# Pairing a minibinder with the edge of a streptococcal acetyltransferase

An exposed β-strand poses a particular chemical problem: its backbone offers hydrogen bonds, but a partner must also accommodate the aromatic and charged side chains around it. The target here, a GNAT family acetyltransferase from Streptococcus, presents such a strand to a 75-residue minibinder. The structures and binding effects that follow are computed, so they are plausible estimates and none is a measurement.

Target sequence: MIETTFGAKAHAFTRYATKKNTVFDRGKLASHVTALPEEYEFHLIDETFYHKCLSKTWSQDLVGNFDDFQHFQDIGLGVVVTKEKQVLAGASSYSAYQGGIEIEIDTHPDFRRQGLAKAVAAKLILECLNRNLYPSWDAHTKASLALAQQLGYELSHEYIAYEIDW

Starting binder: QKIRLSSPEKDPEFAKKVLKITVFIIQNNPEIKKIMDDKKLTKREKQKKVKEVLAKEFGITKEELDPMIRIKISD

The two are predicted to dock like this:
């Protein structure tokens, strides 16, 4: 009998952990930020952007694992990139702990493949370094791992994660 | 609905144990079933409530759970 009491099935899949001792090249990170055209603006996630991110399914995970904005302001950290005041992508703390964050990156579905994820991730990493926070990257796909590697991360090991079909 | 679980813990054997226990709790805990089957809750609300139950089951705070387990509920 499979380990399902309520009919839910669990399936294993591979995630990619990166090393926790990365020494980042600030110049290279800055170049990724400035690679975007001038119409793109970067903003730290303040109260206005916190609520904007929560209001959309594609962006809610950038801030949604915090109780409220005060909780996010106290221990979280995030950056959005906008064009004409529209949030197009973000990189933010999925979770925060003493000395670091676990990164979440999301891009508006209509604006993918325009370098937004790389740029906003680079900006978040720089902001973490300025605050003596380690920006931990745990990749859920090979594509995410490749992006991390472009930003200076190195693969540590693969490990098993689970998906439960409910 | 899908629940994705991963653990960014540095110790791989500890991470593996945490994930297996978490899967078991999710598959067998009636409170989690009630949350997941509640059509009035959004995916975000379900995610938040499930994390609260998991923290309780592990006997730790939500803040202590957050770096141990990443949960994403999606369609």
């Amino acid at each position: 009998m499979i380990e399902t009491t309520f009919g839910a099935k669990a399936h294993a899949f591979t995630r990619y952990a990166t090393k926790k001792n990365t020494v980042f090249d600030r110049g290279k990170l800055a170049s990724h930020v400035t690679a975007l055209p001038e119409e793109y603006e970067f903003h730290l996630i303040d109260e206005t952007f916190y609520h904007k991110c929560l209001s959309k399914t594609w962006s809610q995970d950038l801030v949604g694992n915090f109780d409220d904005f005060q909780h996010f302001q106290d221990i979280g950290l995030g950056v959005v990139v906008t064009k004409e005041k529209q949030v197009l992508a973000g990189a933010s703390s999925y979770s925060a702990y003493q000395g670091g964050i676990e990164i979440e990156i999301d891009t508006h579905p209509d604006f993918r493949r325009q370098g937004l994820a790389k740029a906003v991730a680079a900006k978040l990493i720089l902001e973490c370094l300025n605050r003596n926070l380690y920006p931990s990257w745990d990749a859920h796909t090979k594509a995410s791992l490749a992006l991390a590697q472009q930003l200076g991360y190195e693969l540590s090991h693969e490990y098993i994660a689970y998906e439960i079909d409910w | 609905q899908k629940i994705r679980l991963s653990s960014p813990e540095k110790d791989p054997e500890f991470a593996k144990k945490v994930l297996k226990i978490t899967v078991f709790i999710i598959q067998n805990n009636p409170e989690i079933k009630k949350i997941m089957d509640d059509k009035k809750l959004t995916k975000r609300e379900k995610q938040k409530k499930v994390k609260e139950v998991l923290a309780k089951e592990f006997g730790i705070t939500k803040e202590e759970l957050d770096p141990m387990i990443r949960i994403k509920i999606s369609d």

Initially, the binder's first strand pairs with target Tyr162, Ile164 and Trp166, its helices cover those side chains, and its second strand meets target Tyr94. Each step alters the parent, meaning the best design so far. Substituted residues always belong to the binder, and the partners they contact to the target.

## The strands and the first helix

Our calculations indicate that step 1, L5N with R70K and K72Q, strongly disfavors complex formation. In the parent, Leu5 pairs with the backbone of target Tyr162, Arg70 rests on Tyr94, and Lys72 forms a salt bridge with Asp61. The variant has no reliable modelled placement, so the damage cannot be traced to one substitution.

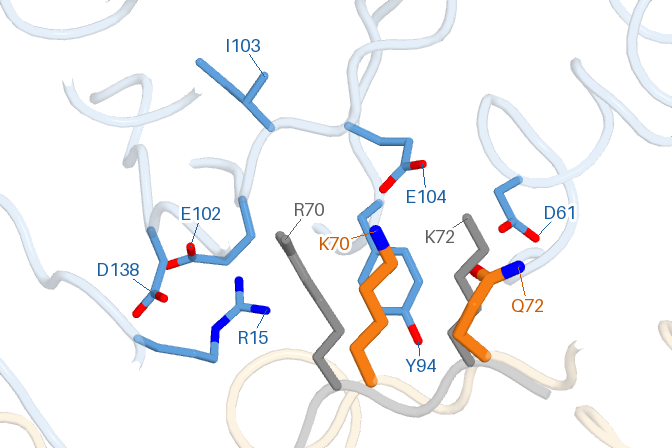
R70K and K72Q laid onto the parent's pose near target Asp61, Tyr94 and Glu104, with old side chains gray, new ones orange and target residues blue. In every panel, a dashed line is a polar contact in that particular model; the description keeps to bonds found in a majority of the models.

In step 2, the affinity of the L19N, K20E variant is estimated to be far higher than the parent's. Leu19, in the first helix, simply lay against target Tyr162; asparagine keeps that contact and adds a hydrogen bond to the Ile160 backbone. Position 20 only grazes Tyr162 with either side chain. Binder Leu5 also gains Ile164, while Ser6 and Ser7 engage Tyr159. An amide satisfying the exposed strand edge is a plausible explanation, though the substitutions are not separated. Both are carried forward.

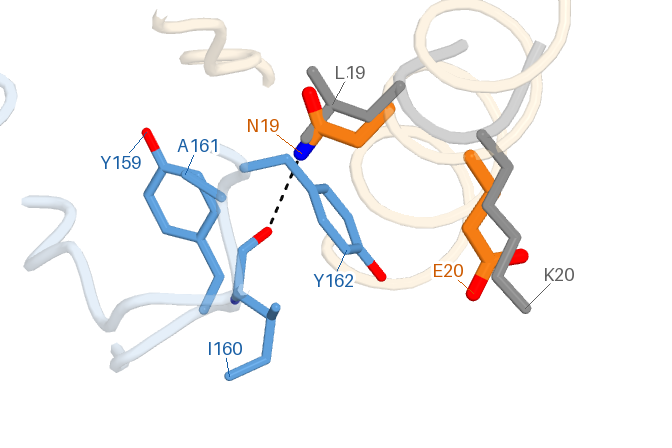
L19N and K20E beside target Tyr159, Ile160, Ala161 and Tyr162.

With R4L, I26M and D37H in step 3, affinity will probably fall sharply. Leu4 still touches target Phe13 but cannot form arginine's salt bridge to Glu163. Met26 keeps Ile164 and loses Trp166, and His37 leans on Trp166 where aspartate made a hydrogen bond. Any of these losses could contribute.

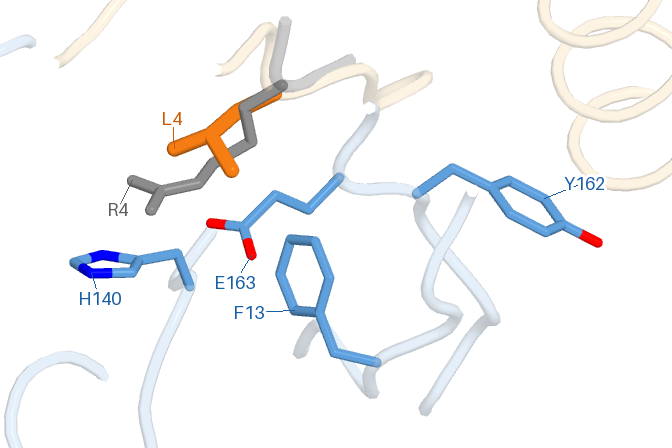
R4L near target Phe13 and Glu163.

## Around the target's Trp166 and Tyr94

Step 4, K33F with I71Y, makes for an essentially unchanged binder in the prediction, so the parent stays. Phe33 lies against target Trp166 as lysine did, with no evident reward for its ring. Position 71 binds Tyr94 through its own backbone, which tyrosine can do as well as isoleucine.

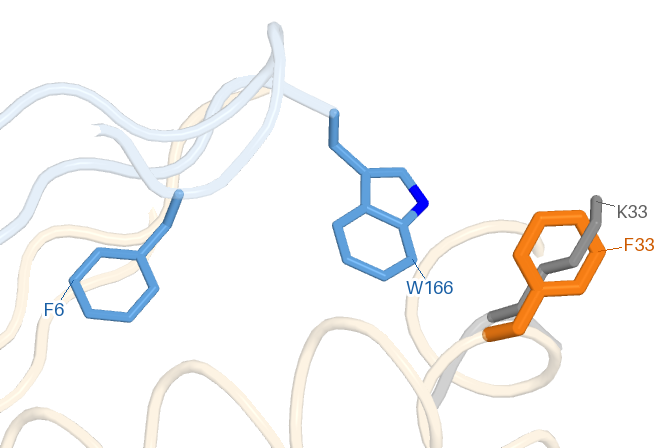
K33F near target Phe6 and Trp166.

The calculations have step 5, D66E with R70K and K72I, strongly disfavoring the complex. The parent's Arg70 rests on target Tyr94, hydrogen-bonds to the Ile103 backbone and pairs with Glu104, despite the like charge of Arg15 nearby. Lysine holds none of these, suggesting that the broad guanidinium group matters beyond its charge. However, Glu66 also leaves Ser95, and Ile72 trades a Glu104 salt bridge for contact with Tyr94.

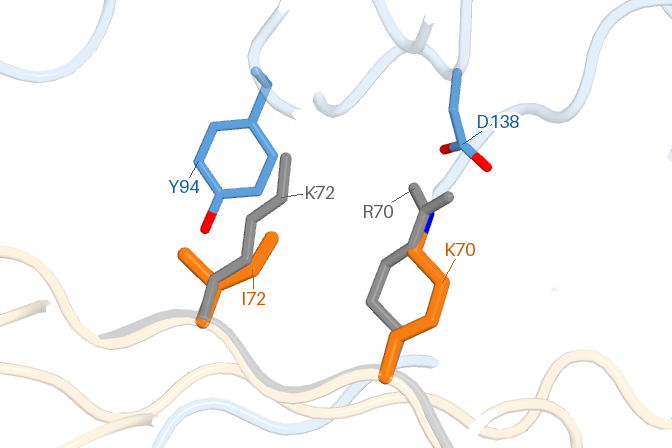
R70K and K72I near target Tyr94 and Asp138, with the parent laid onto the new pose.

For K33I and K43Y, step 6, estimated affinity is below the parent's. Ile33 retains target Trp166, and Tyr43 gives up only glancing contacts with Gln60 and Asp61. These local changes explain little, although binder residues 6 to 8 lose some of their hold.

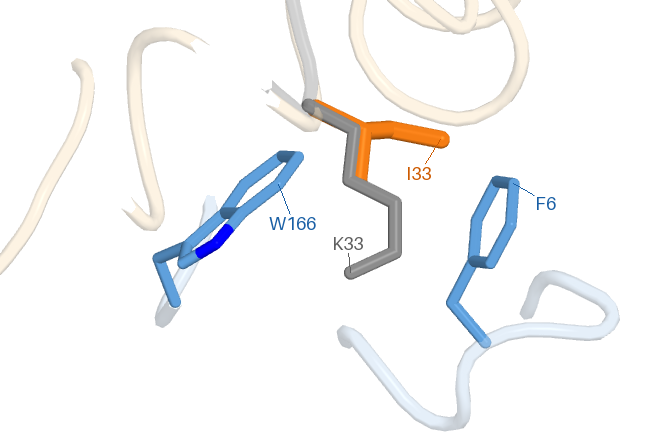
K33I beside target Phe6 and Trp166.

With R44L and K72S in step 7, affinity will probably stay put, and neither is kept. Arg44, in the third helix, hydrogen-bonds to target Tyr50 and the backbone of Gly64, Phe66 and Asp67; leucine merely nestles against Gln60 and Gly64. Ser72 loses the Glu104 salt bridge. Either these polar contacts are worth little, perhaps because water competes for them, or the substitutions offset each other.

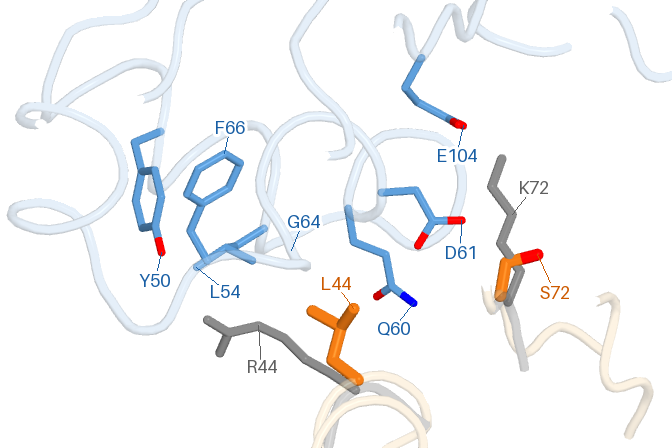
R44L and K72S among target Tyr50, Gln60, Asp61, Gly64 and Glu104.

## The first strand and its adjoining loop

Step 8, P8Q with N19F, makes for a weaker predicted binder. Pro8 sits against target Glu102 and Asp138, its backbone bonded to target Lys20; glutamine keeps only Glu102, now with a hydrogen bond. Phe19 covers Ala161 and Tyr162 but cannot bond to the Ile160 backbone as asparagine does, consistent with a polar group being useful there.

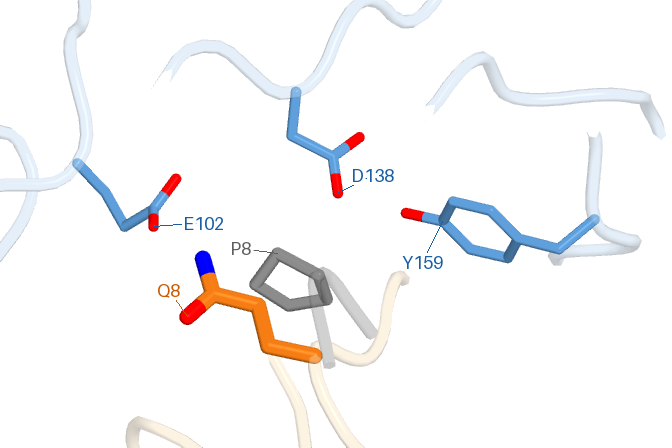
P8Q near target Glu102, Asp138 and Tyr159.

Our calculations indicate that P8L, K33M and D66N, step 9, disfavor association. Leu8 scarcely reaches target Glu102 and Asp138, and Asn66 loosens from Ser95, while Met33 keeps Trp166 and adds Thr5. Proline's rigid ring may help shape the loop, though neither replacement is tried alone.

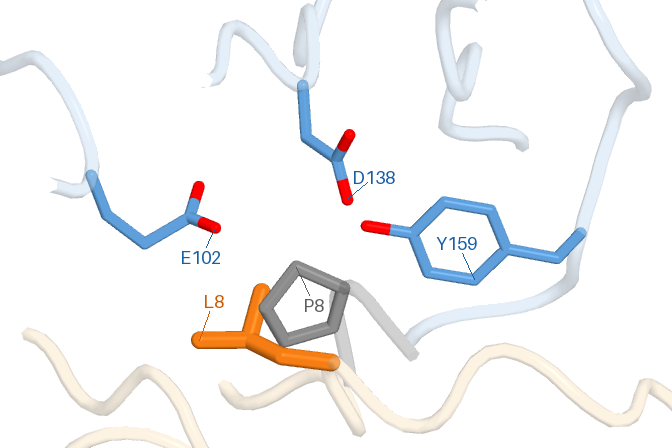
P8L near target Glu102, Asp138 and Tyr159.

In step 10, S6N with R70Y, affinity is estimated to be far below the parent's. Ser6 hydrogen-bonds to target Arg15; the larger asparagine loses it and lies against Tyr159 and Ala161. Tyr70 finds no stable partner, forfeiting arginine's whole network.

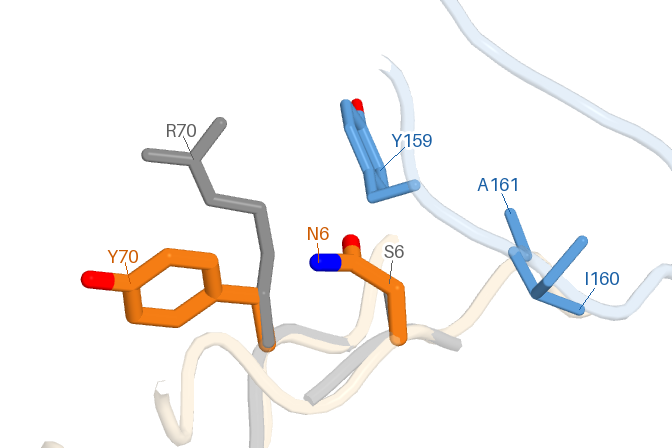
S6N and R70Y, with target Tyr159, Ile160 and Ala161 drawn and the parent laid onto the new pose.

Given I3Y, K10R and K48W in step 11, affinity will probably drop steeply. The binder adopts a different pose. Arg10 leaves lysine's partner, target Lys20, for salt bridges with Glu102 and Asp138, and Trp48 meets Asn65 where lysine brushed Asp67. But Tyr3 loses isoleucine's backbone pairing with Ile164 and its contact with Trp166. The new ion pairs apparently cannot compensate for the disrupted strand.

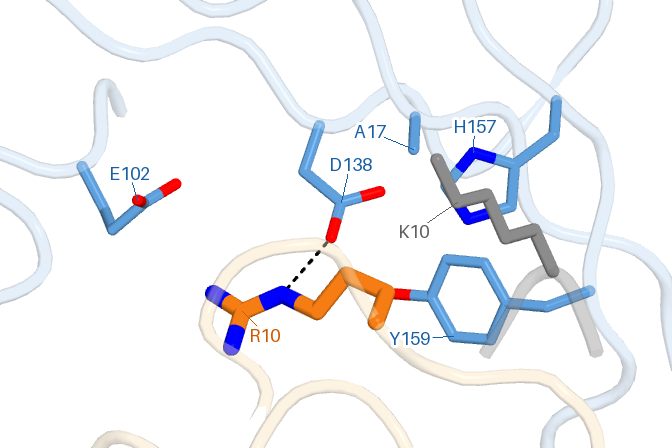
K10R near target Glu102, Asp138, His157 and Tyr159, with the parent laid onto the new pose.

Step 12, R4T with S6A and D66H, makes for a poorer binder by our estimate. Thr4 keeps target Phe13 without the Glu163 salt bridge, Ala6 lacks the hydroxyl that bound Arg15, and His66 drifts from Ser95. The loop after Ser6 also loses contacts, so the cost is hard to assign.

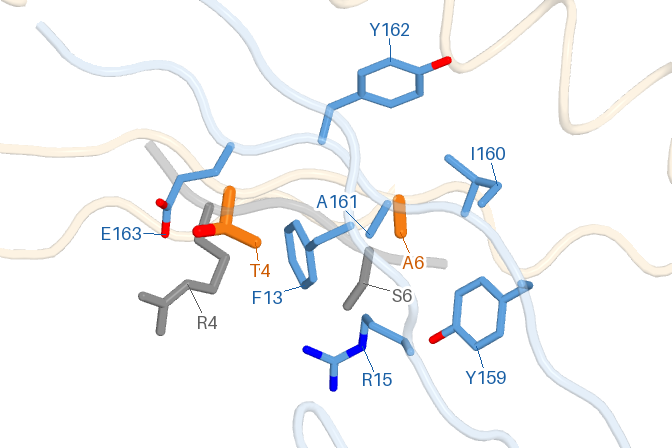
S6A and R4T near target Phe13, Arg15, Tyr159 and Glu163.

The calculations indicate that step 13, S6D with P12L, strongly disfavors binding. Asp6 looks attractive, replacing serine's hydrogen bond to target Arg15 with a salt bridge and also bonding to Tyr159. Yet Leu12 largely loses proline's contact with His157, binder Leu5 leaves Ile164, and the loop's backbone hydrogen bonds disappear. A good local ion pair may come at its neighbors' expense.

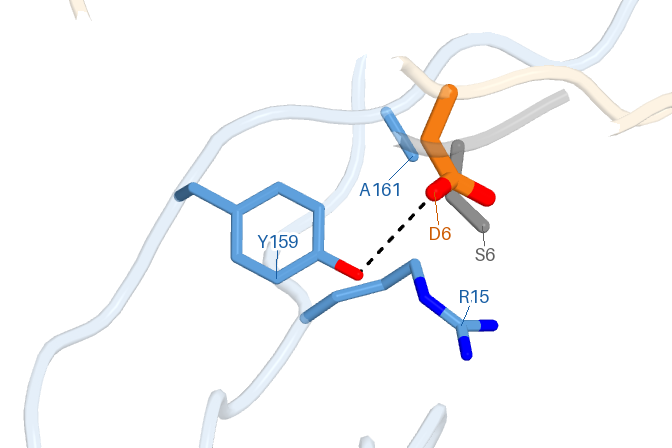
S6D among target Arg15, Tyr159 and Ala161.

## The strands and their flanking helices

For L5R, S6Y and R44Y, step 14, estimated affinity is much lower than the parent's. The pose changes, and Tyr44 swaps arginine's hydrogen bonds for bonds to target Asp61. Neither Arg5 nor Tyr6 holds the target, so the pairing with Tyr162 and the bond to Arg15 are gone. Charge and bulk probably fit poorly in this closely packed stretch.

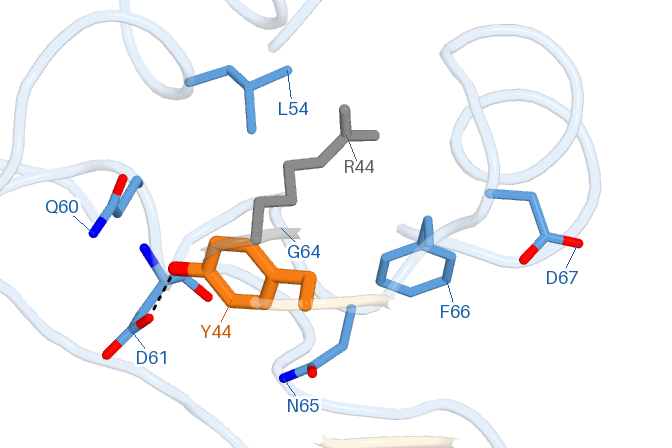
R44Y near target Gln60, Asp61 and Gly64.

With P30R and K72V in step 15, affinity will probably decrease greatly. Position 30, in the second helix, has no persistent target contact either way. Val72 loses the salt bridge to Glu104, but so did Ser72 without net harm, so that alone is an inadequate explanation. Binder Ser6 also releases Arg15, and replacing proline might disturb the fold.

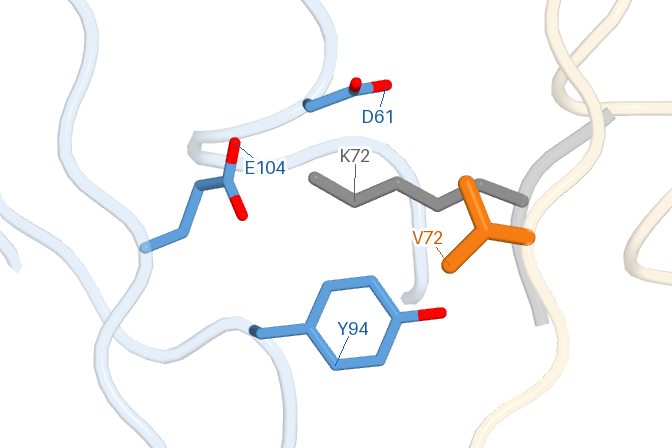
K72V near target Asp61, Tyr94 and Glu104.

Step 16, R4K with R70F, makes for a much weaker predicted binder. Lys4 preserves the salt bridge to target Glu163, though it leaves Phe13. Phe70 touches Glu102 in place of arginine's contacts with Tyr94, Ile103 and Glu104, which is probably the larger loss.

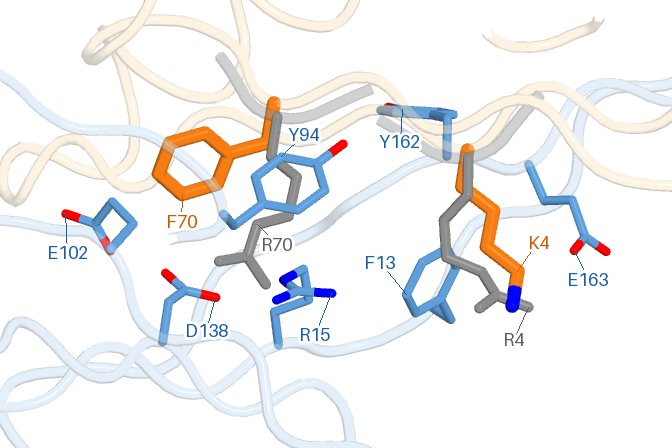
R70F and R4K near target Phe13, Tyr94, Glu102 and Glu163.

Our calculations indicate that K2L, P30E and K33V, step 17, disfavor complex formation. Leu2 lies against target Glu163 and Asp165 without lysine's salt bridge to the latter, an unpromising setting for a hydrocarbon. Glu30 stays clear of the target and Val33 keeps Trp166, but the pose shifts and binder Ser6 loses Arg15.

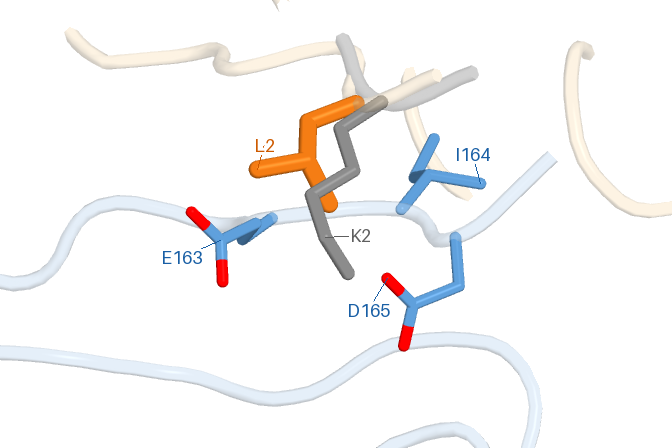
K2L beside target Glu163, Ile164 and Asp165.

In step 18, the R4T, K33A, R44L variant's affinity is estimated to be higher than the parent's. Thr4 keeps target Phe13 and now hydrogen-bonds to Glu163 in place of the salt bridge. Ala33 still touches Trp166. Leu44 again exchanges arginine's hydrogen bonds for a seat on Gln60 and Gly64, while binder Lys48 gains a bond to the Phe66 backbone. Shorter side chains may cost less to immobilize, but no substitution can take sole credit. All three are kept.

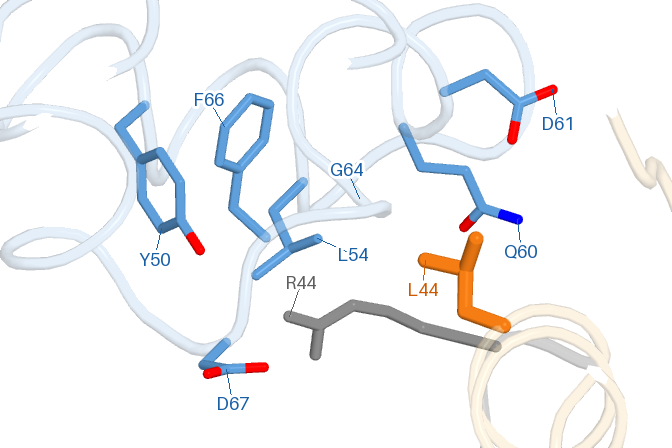
R44L near target Tyr50, Gln60, Gly64 and Phe66.

## What the site asks of a binder

The best design is that of step 18, carrying R4T, L19N, K20E, K33A and R44L. Its interface is confidently modelled, and it is predicted to bind far better than the starting design.

Final binder: QKITLSSPEKDPEFAKKVNEITVFIIQNNPEIAKIMDDKKLTKLEKQKKVKEVLAKEFGITKEELDPMIRIKISD

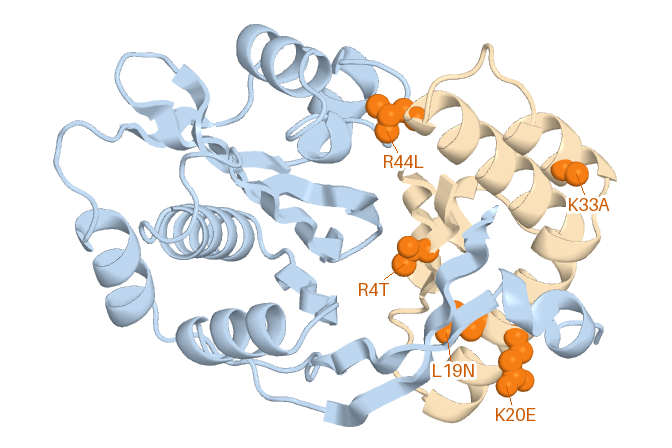
The final complex, with the target pale blue, the binder pale orange and side chains that differ from the start as orange spheres.

The predictions favor an intact first strand paired with target Tyr162, Ile164 and Trp166, with aliphatic Ile3 and Leu5 supported by binder Val23, Ile26 and Met36. They favor a small hydroxyl at binder position 6 facing target Arg15, prolines at 8 and 12, and an amide at 19 reaching the Ile160 backbone. On the second strand they favor Arg70, bridging target Tyr94, Ile103 and Glu104; every variant replacing it is predicted to be far worse, though each carries other substitutions.

Long positive side chains appear dispensable at binder positions 4, 33 and 44, where threonine, alanine and leucine are favored together, and position 71 accepts isoleucine or tyrosine. The predictions argue against aromatic bulk at positions 3 and 6, polar or charged residues at 5, and new salt bridges gained at the cost of strand pairing or the surrounding contacts.